Side-chain changes in a minibinder against a bacterial N-acetyltransferase

The target is [ribosomal protein bS18]-alanine N-acetyltransferase from Pseudomonadota.

Target sequence: MAWRVRAMQADDLDAVTFNEQAAYPFPWSRGIFEDCLQFGYPSWVAESENGDIAGHAVMTLAVGEGHILNVCAHPHFQGMGLGRCLLNTLVDHAEGEAAQRMFLEVRASNHAAIQLYRSAGFEEVGVRRGYYPDDDGREDAVVLCRELKTPVAY

Starting binder sequence: MFEKFEKVIEKLAKGEEVTEEEMEEAIDEFIEEGYSPIDFLDEARDLLPDEEFKVLFLRHGKFFVQ

Structure prediction before any mutation:
């Protein structure tokens, strides 16, 4: 399946919120996505050939650093290249803005996401113990970082 | 009772800097009570004007990663 990634728009937010609620135990609210658009934070959606919104991504950029805050694929579209497509878009954007590195956090149990990020050049740089809530306790976050290409001036 | 959360909100509303340690402690309050960092974010959104909330999300968004 071919994915088309484009800028998130206000008209997407019903679908974005639906997908977010399907993907996460503690989903972002619609209002948070509205704020991302209002504040101008890089936000994208992935469309299927039929125009269905199957996933989304949000990041921030400040002072040479990109922070991936959300990469979401609806569960029914996982394993279909969607996460990679969104991730490539985020990396391309950060490189286009001359960011020096990108960071993210992910649940330690999310082995598929960790493998995806490692395959995209992210490396583990830390662990935040007990960071994520869970039904019966807390789960660690793995912190990953990718250094981005920066031309060296002579 | 979310005393550290309230202090963070007060500082943001006044335009004061909030350290990462202050953020960690305030979020830990929520987690200790069975809430998530996203619950923290939603509460802050409800309590802060847009400009001050923008600063929270821009500077401390890493605490709210999905």
């Amino acid at each position: 399946m071919a994915w088309r990634v484009r800028a998130m728009q206000a008209d997407d937010l019903d679908a974005v919120t639906f997908n977010e609620q399907a993907a996460y135990p503690f989903p972002w609210s619609r209002g948070i996505f509205e704020d991302c658009l209002q504040f101008g934070y890089p936000s994208w959606v992935a469309e299927s050939e039929n125009g269905d919104i199957a996933g989304h991504a949000v990041m921030t950029l400040a002072v040479g650093e990109g922070h991936i805050l959300n990469v979401c694929a609806h569960p029914h579209f996982q394993g279909m290249g969607l996460g990679r497509c969104l991730l490539n878009t985020l990396v391309d954007h950060a490189e286009g803005e001359a960011a020096q590195r990108m960071f993210l956090e992910v649940r330690a149990s999310n082995h598929a996401a960790i493998q995806l990020y490692r395959s995209a050049g992210f490396e583990e740089v830390g662990v935040r113990r007990g960071y994520y809530p869970d039904d019966d306790g807390r789960e660690d976050a793995v912190v990953l970082c990718r250094e981005l290409k920066t031309p060296v001036a002579y | 009772m979310f005393e550290k959360f309230e202090k963070v909100i007060e500082k943001l509303a006044k335009g004061e800097e909030v350290t990462e340690e202050e953020m960690e402690e305030a979020i830990d309050e929520f987690i200790e009570e069975g809430y998530s960092p996203i619950d923290f974010l939603d509460e802050a959104r409800d309590l802060l004007p847009d400009e001050e909330f923008k600063v929270l999300f821009l500077r401390h968004g890493k605490f709210f990663v999905q």

All structures and binding effects described here are computed predictions, and none is an experimental measurement.

K14N+I38V on the binder leaves predicted binding about level with the starting sequence. Binder position 14, in helix 1, has no steady contact with the target as either lysine or asparagine. In helix 3, binder I38 rests against target F26 and W28, whereas valine, one carbon smaller, keeps only W28. Neither change is retained, and the starting design remains the parent sequence, the best so far and the basis of the next variant.

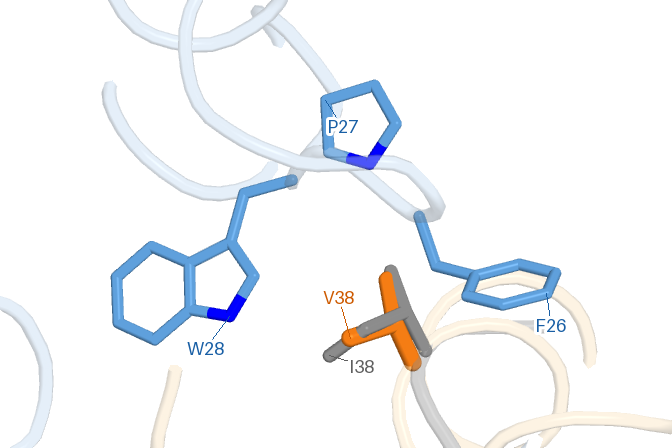
Binder change I38V is shown with target F26, P27 and W28, with the old side chain gray, the new one orange and target residues blue. These views use one predicted model apiece and draw its polar contacts as dashes; the description keeps to bonds found in a majority of the models.

Relative to the parent sequence, I38Q+G61N is predicted to bind worse. Glutamine at binder position 38 keeps target W28 but exchanges F26 for I32. Binder G61, in helix 4, only grazes target L69, while asparagine lies against L69 and T60 and hydrogen-bonds to the latter. Elsewhere, binder D50 and K54 lose their hydrogen bonds to target Q38 and Y41. Polar amides may suit these largely nonpolar surroundings poorly, but the two effects cannot be separated. Both changes are dropped.

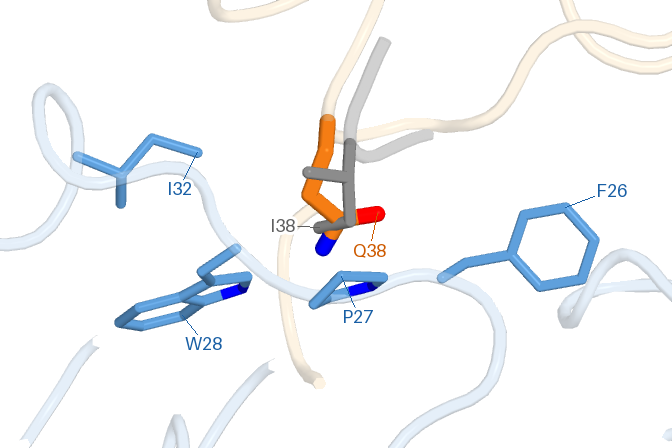
Binder change I38Q is shown with target F26, P27, W28 and I32.

The binder is changed by G61A, with no net effect on predicted binding. The added methyl group settles against target L69, and binder F57 gains contact with target F39. However, binder I38 parts from target F26, and binder F53 from target I32. These gains and losses may cancel, and glycine stays.

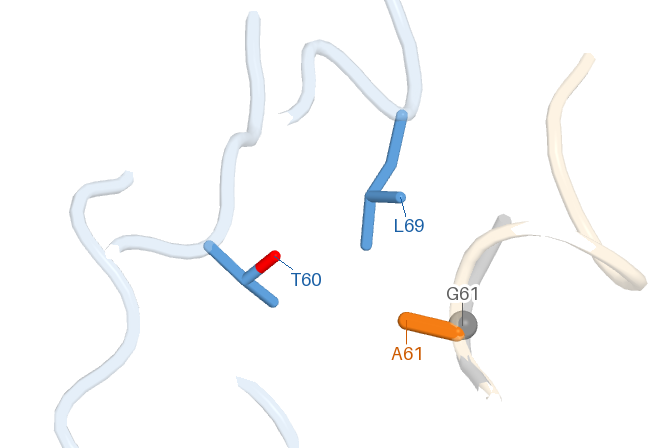
Binder change G61A is shown with target T60 and L69.

P37W, compared with the parent sequence, is predicted to reduce affinity. Binder P37, in helix 3, sits against target P133, whereas the tryptophan cannot be placed reliably. Its large ring may not fit where the compact proline does, although no dependable contacts confirm this. Proline is kept.

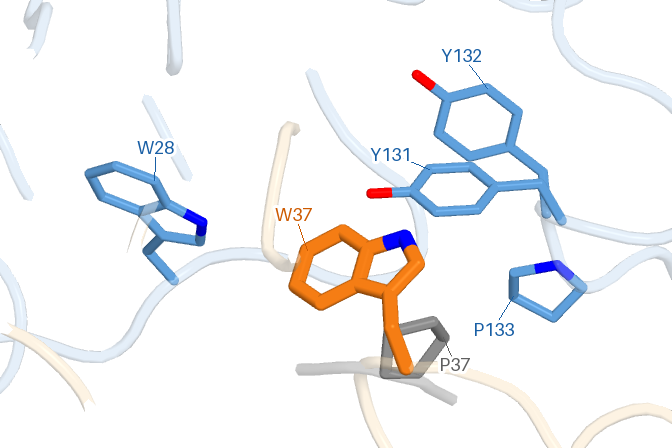
Binder change P37W is shown with target W28, Y131, Y132 and P133.

I31R+K62R on the binder raises predicted binding above that of the parent sequence. In helix 2, binder R31 preserves the isoleucine's contact with target R138, despite their like charges, and adds a hydrogen bond to the backbone of target Y131. Binder R62, in helix 4, behaves as the lysine does, lying near target R128 and bonding through its backbone to target Y131. The new hydrogen bond is a plausible source of the gain, but neither change is tested alone. Both are carried forward.

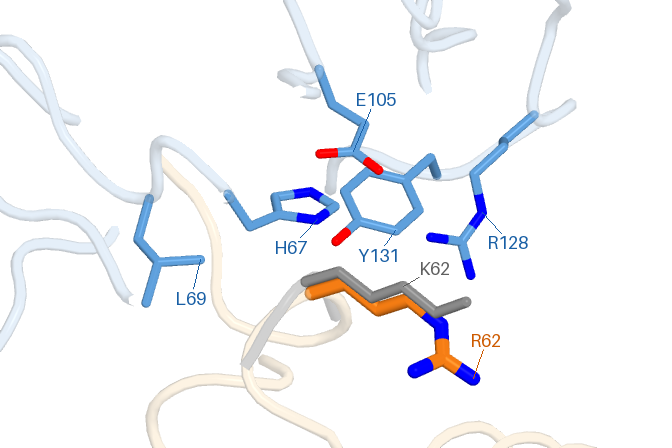
Binder change K62R is shown with target H67, L69, E105, R128 and Y131.

Relative to the new parent sequence, R45Y is expected to bind worse. Binder R45, in helix 3, forms a salt bridge with target D35 and a hydrogen bond to the backbone of target G31. Tyrosine lies across target G31, I32 and D35 but makes neither polar interaction, which suggests that covering this surface cannot replace pairing with its charge. Arginine stays.

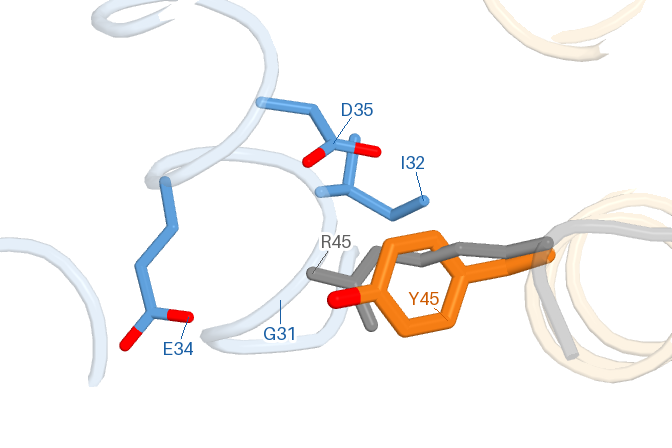
Binder change R45Y is shown with target G31, I32, E34 and D35.

The binder is changed by L58H, and predicted binding is impaired. Binder L58, in helix 4, nestles against target Y41 and T60, while histidine only brushes target Y41 and A62. The flat, more polar ring seems to fill this site less well, even though binder F63 gains contact with target Y131. The change is discarded.

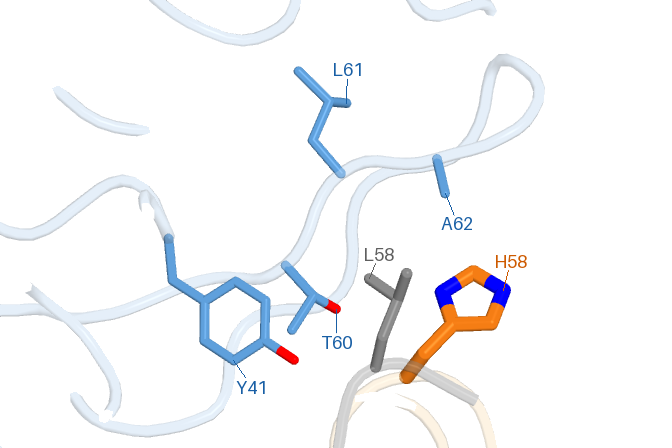
Binder change L58H is shown with target Y41, T60, L61 and A62.

F57L, compared with the parent sequence, is predicted to enhance affinity. Binder F57, in helix 4, reaches target W28, C36, Y41 and L69. Leucine instead lies against target F39 and Y41, and binder R45 gains contact with target I32. The contacts alone do not explain the improvement, although a smaller hydrophobic side chain may let the helix seat more comfortably. F57L joins the parent sequence.

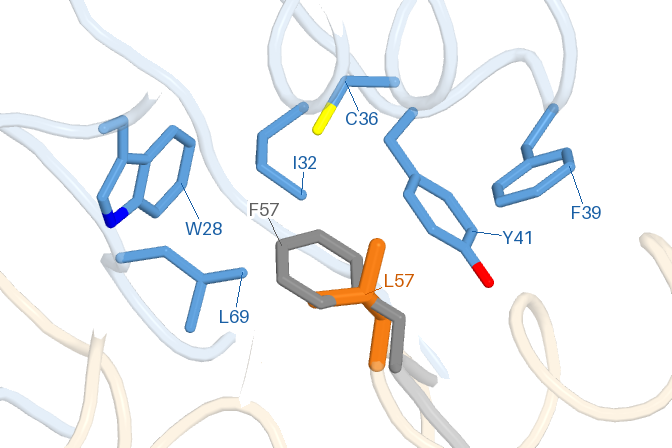
Binder change F57L is shown with target W28, I32, C36, F39, Y41 and L69.

G61A on this binder sends predicted binding far below that of the parent sequence. Alanine again meets target L69, which glycine hardly reaches, while binder V65 loses contact with target Y132. The same change is neutral in the starting sequence, so its cost depends on context. With I31R, K62R and F57L present, there may be less room for a methyl group. Glycine is retained.

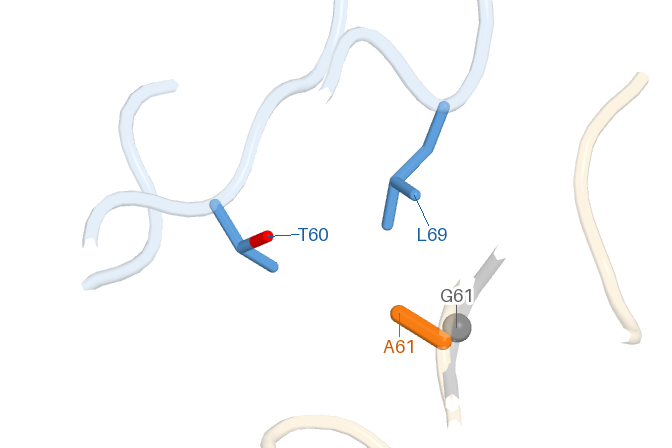
Binder change G61A is shown beside target T60 and L69.

Relative to the parent sequence, L58H is predicted to bind far worse. Binder L58 now spans target Y41, T60 and A62, of which histidine keeps only A62, and binder V65 separates from target Y132. As before, the likely cause is the loss of a close aliphatic fit, and leucine stays.

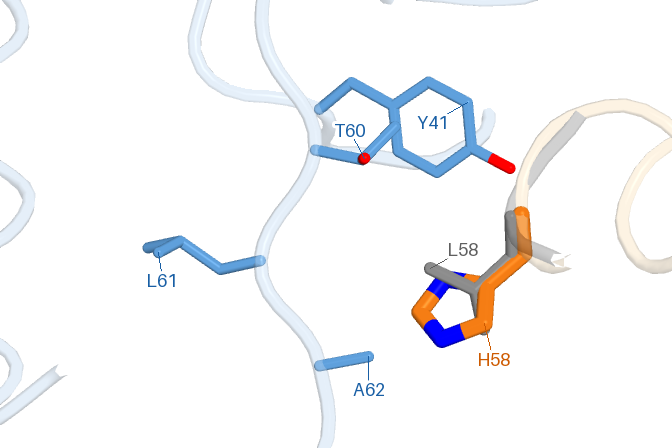
Binder change L58H is shown beside target Y41, T60, L61 and A62.

The binder is changed by R45Y, and a large impairment of predicted binding follows. Tyrosine touches target G31, I32 and D35, as arginine does, but gives up the salt bridge and the backbone hydrogen bond. Binder D50 also ends up near the like-charged target D35, and binder V65 loses target Y132. Removing the positive charge may leave the neighboring acids to repel each other. The variant is set aside.

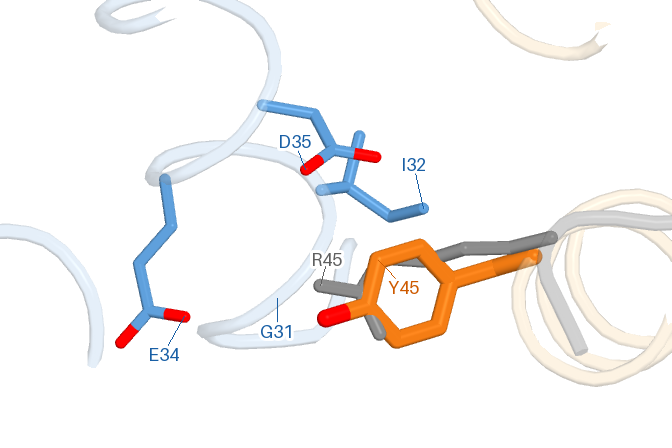
Binder change R45Y is shown beside target G31, I32, E34 and D35.

S36A+R45Y, compared with the parent sequence, is predicted to reduce affinity greatly. In the parent, binder S36 lies in a loop against target F26, and binder R45 bonds to target G31 and D35. Neither replacement has a reliably modelled position, so the new contacts offer no explanation. The result is consistent with R45Y alone and says little about S36A. Neither is kept.

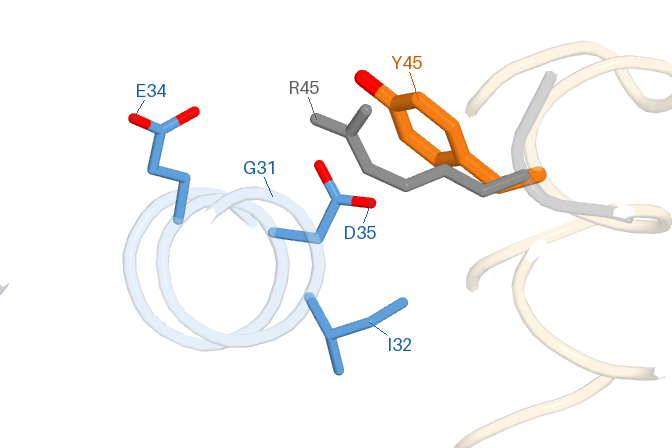
Binder change R45Y is drawn with target G31, I32, E34 and D35.

D50R on the binder lifts predicted binding above that of the parent sequence. Binder D50, in helix 4, hydrogen-bonds to target Q38. Arginine preserves that bond, adds a salt bridge with target D35 and lies against target F39. A long, positive side chain appears to suit this combination of acid, amide and aromatic ring, outweighing the lost contact between binder V65 and target Y132. D50R is carried forward.

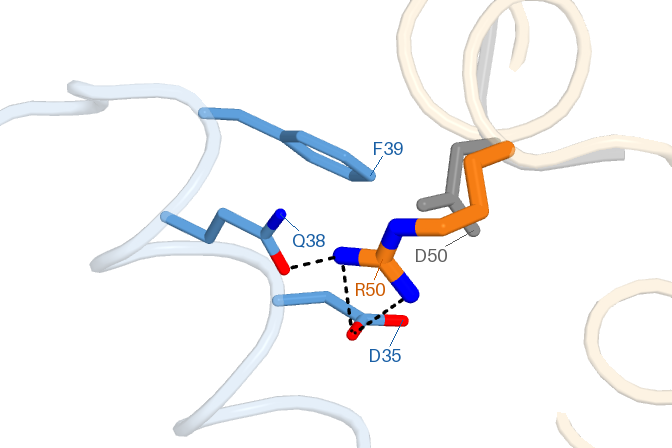
Binder change D50R is shown with target D35, Q38 and F39.

Relative to this parent sequence, P37I+L58Y is expected to bind far worse. Isoleucine at binder position 37 still meets target P133, but tyrosine at position 58 loses target Y41 and T60 and holds only A62. A new salt bridge between binder R62 and target E105 does not rescue the variant. The resemblance to L58H points toward a poor fit for rings at position 58, though losing the proline may also contribute. Both changes are dropped.

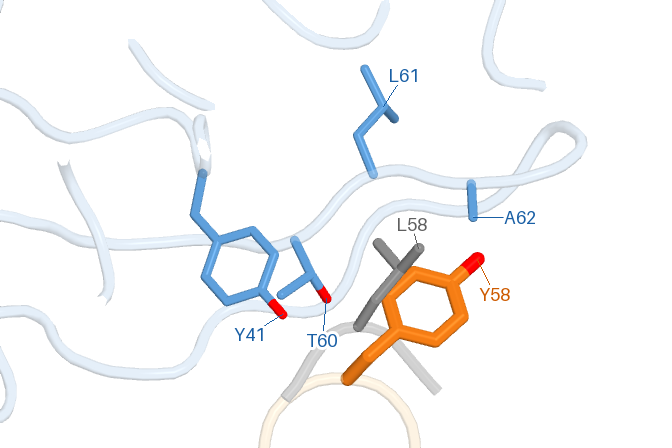
Binder change L58Y is shown with target Y41, T60, L61 and A62.

The binder is changed by R45Y, and the computed result is impaired binding. Tyrosine again covers target G31, I32 and D35 without arginine's polar bonds, and binder R31 loses its hydrogen bond to the backbone of target Y131. Even with binder R50 available to pair with target D35, R45 seems to have a role of its own, and it stays.

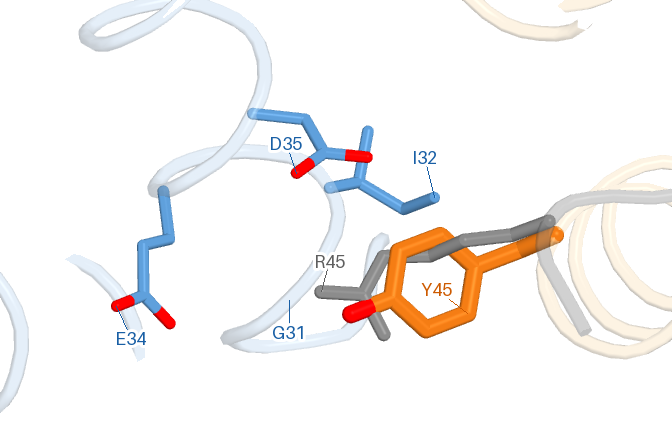
Binder change R45Y appears with target G31, I32, E34 and D35.

S36A, compared with the parent sequence, is predicted to reduce affinity. Binder S36 now touches both target F26 and P133. Alanine keeps only F26, and binder R45 loses target I32. A serine just ahead of a helix often stabilizes its first turn, so the hydroxyl may help position binder helix 3 as well as supply contact. Serine is retained.

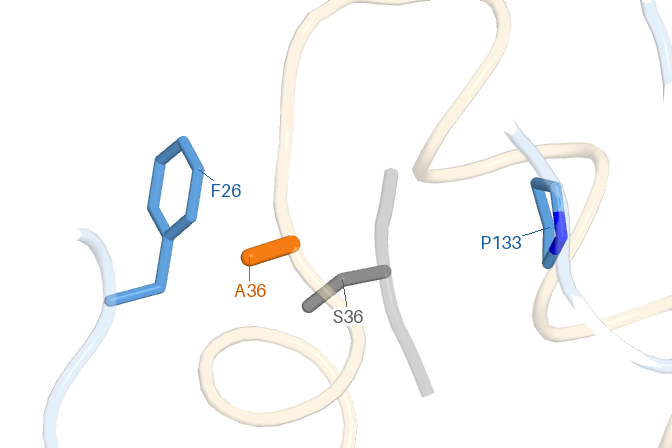
Binder change S36A is shown with target F26 and P133.

D42N on the binder lowers predicted binding against the parent sequence. At this position in helix 3, both aspartate and asparagine hydrogen-bond to target S29, so the contacts do not account for the loss. A charged carboxylate may simply accept a stronger hydrogen bond than a neutral amide. Aspartate stays.

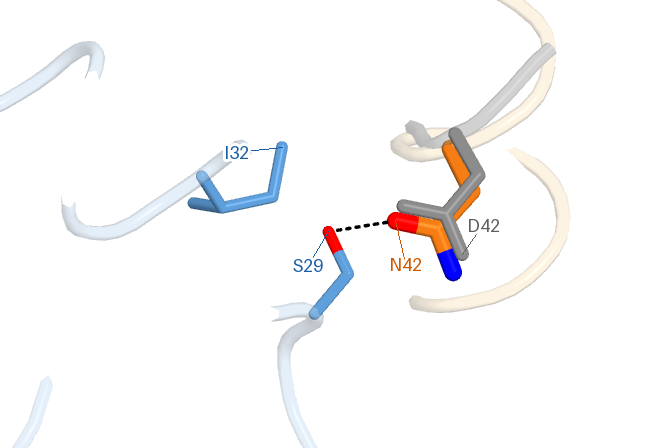
Binder change D42N is shown with target S29 and I32.

Relative to the parent sequence, L57S+V65M is predicted to bind worse. Serine at binder position 57 stays against target Y41 and hydrogen-bonds to it, but loses target F39. In the binder's terminal loop, methionine keeps the valine's contacts with target L69 and E105 and extends to I68 and L104. Lost hydrophobic contact at position 57 may outweigh this longer reach, or methionine may itself be unfavorable. Neither change is adopted.

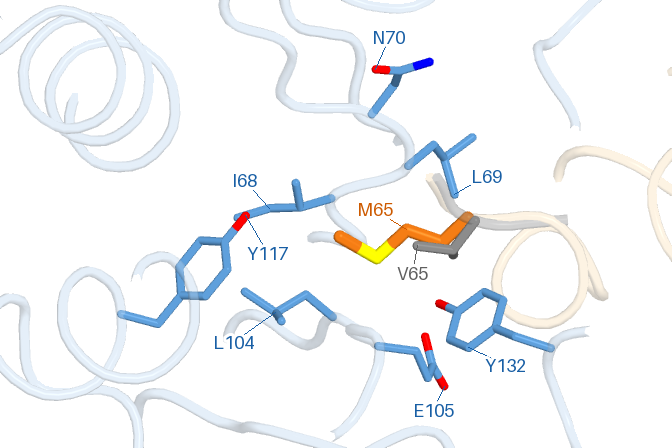
Binder change V65M is shown with target residues including I68, L69, L104 and E105.

The binder is changed by V65P, and predicted binding is severely impaired. Proline keeps target E105 but exchanges L69 for Y131 and Y132, while binder R62 gains a salt bridge with target E105. Proline restricts the backbone and lacks an amide hydrogen, so it may distort the terminal loop as well as forfeit the hydrophobic contact with target L69. Valine is kept.

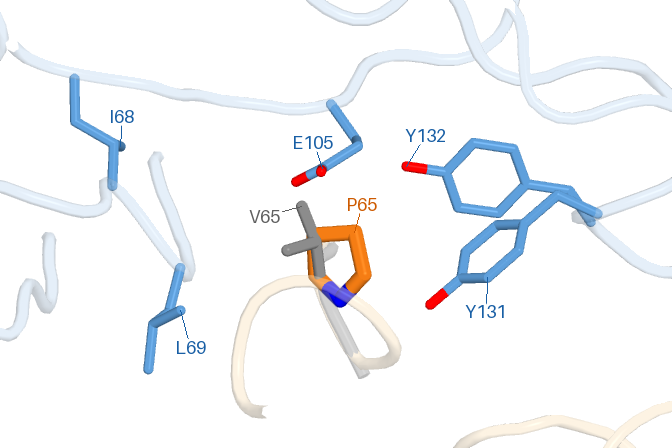
Binder change V65P is shown with target I68, L69, E105, Y131 and Y132.

The best design overall carries I31R+D50R+F57L+K62R. It is predicted to bind far better than the starting sequence, and its interface is modelled with confidence.

Final binder sequence: MFEKFEKVIEKLAKGEEVTEEEMEEAIDEFREEGYSPIDFLDEARDLLPREEFKVLLLRHGRFFVQ

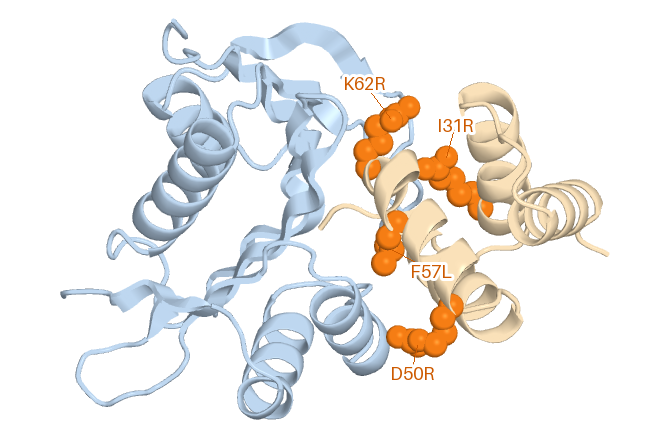
The whole final complex is shown with the target pale blue, the binder pale orange and the side chains that differ from the start as orange spheres.

The predictions favor a binder that meets target D35 with positive charge. Arginines at binder positions 45 and 50 both pair with this acid, while also bonding to the target's G31 backbone and Q38, respectively. Nearby, leucines are favored at binder positions 57 and 58, together covering target F39, Y41, T60 and A62. Binder S36 and P37 suit the target loops at F26 and P133, and aspartate is preferred to asparagine at binder position 42, opposite target S29. Arginines at binder positions 31 and 62, near target Y131, are favored as a pair.

The modelled interface also rests on positions that are never varied. Binder E24 and D28 form salt bridges with target R128 and R138, and binder F53 lies against target I32, D35 and F39. Binder Q66 hydrogen-bonds to target E20 and to the backbone of target F26 and L69.

On the binder, the predictions argue against tyrosine at position 45, histidine and possibly tyrosine at 58, alanine at 36, tryptophan at 37 and proline in place of V65. Position 61 is best left as glycine, since even alanine can be very costly. Touching more of this target is not enough: the predictions favor matched charges at its polar sites and moderately sized hydrophobic side chains around its F39 and Y41.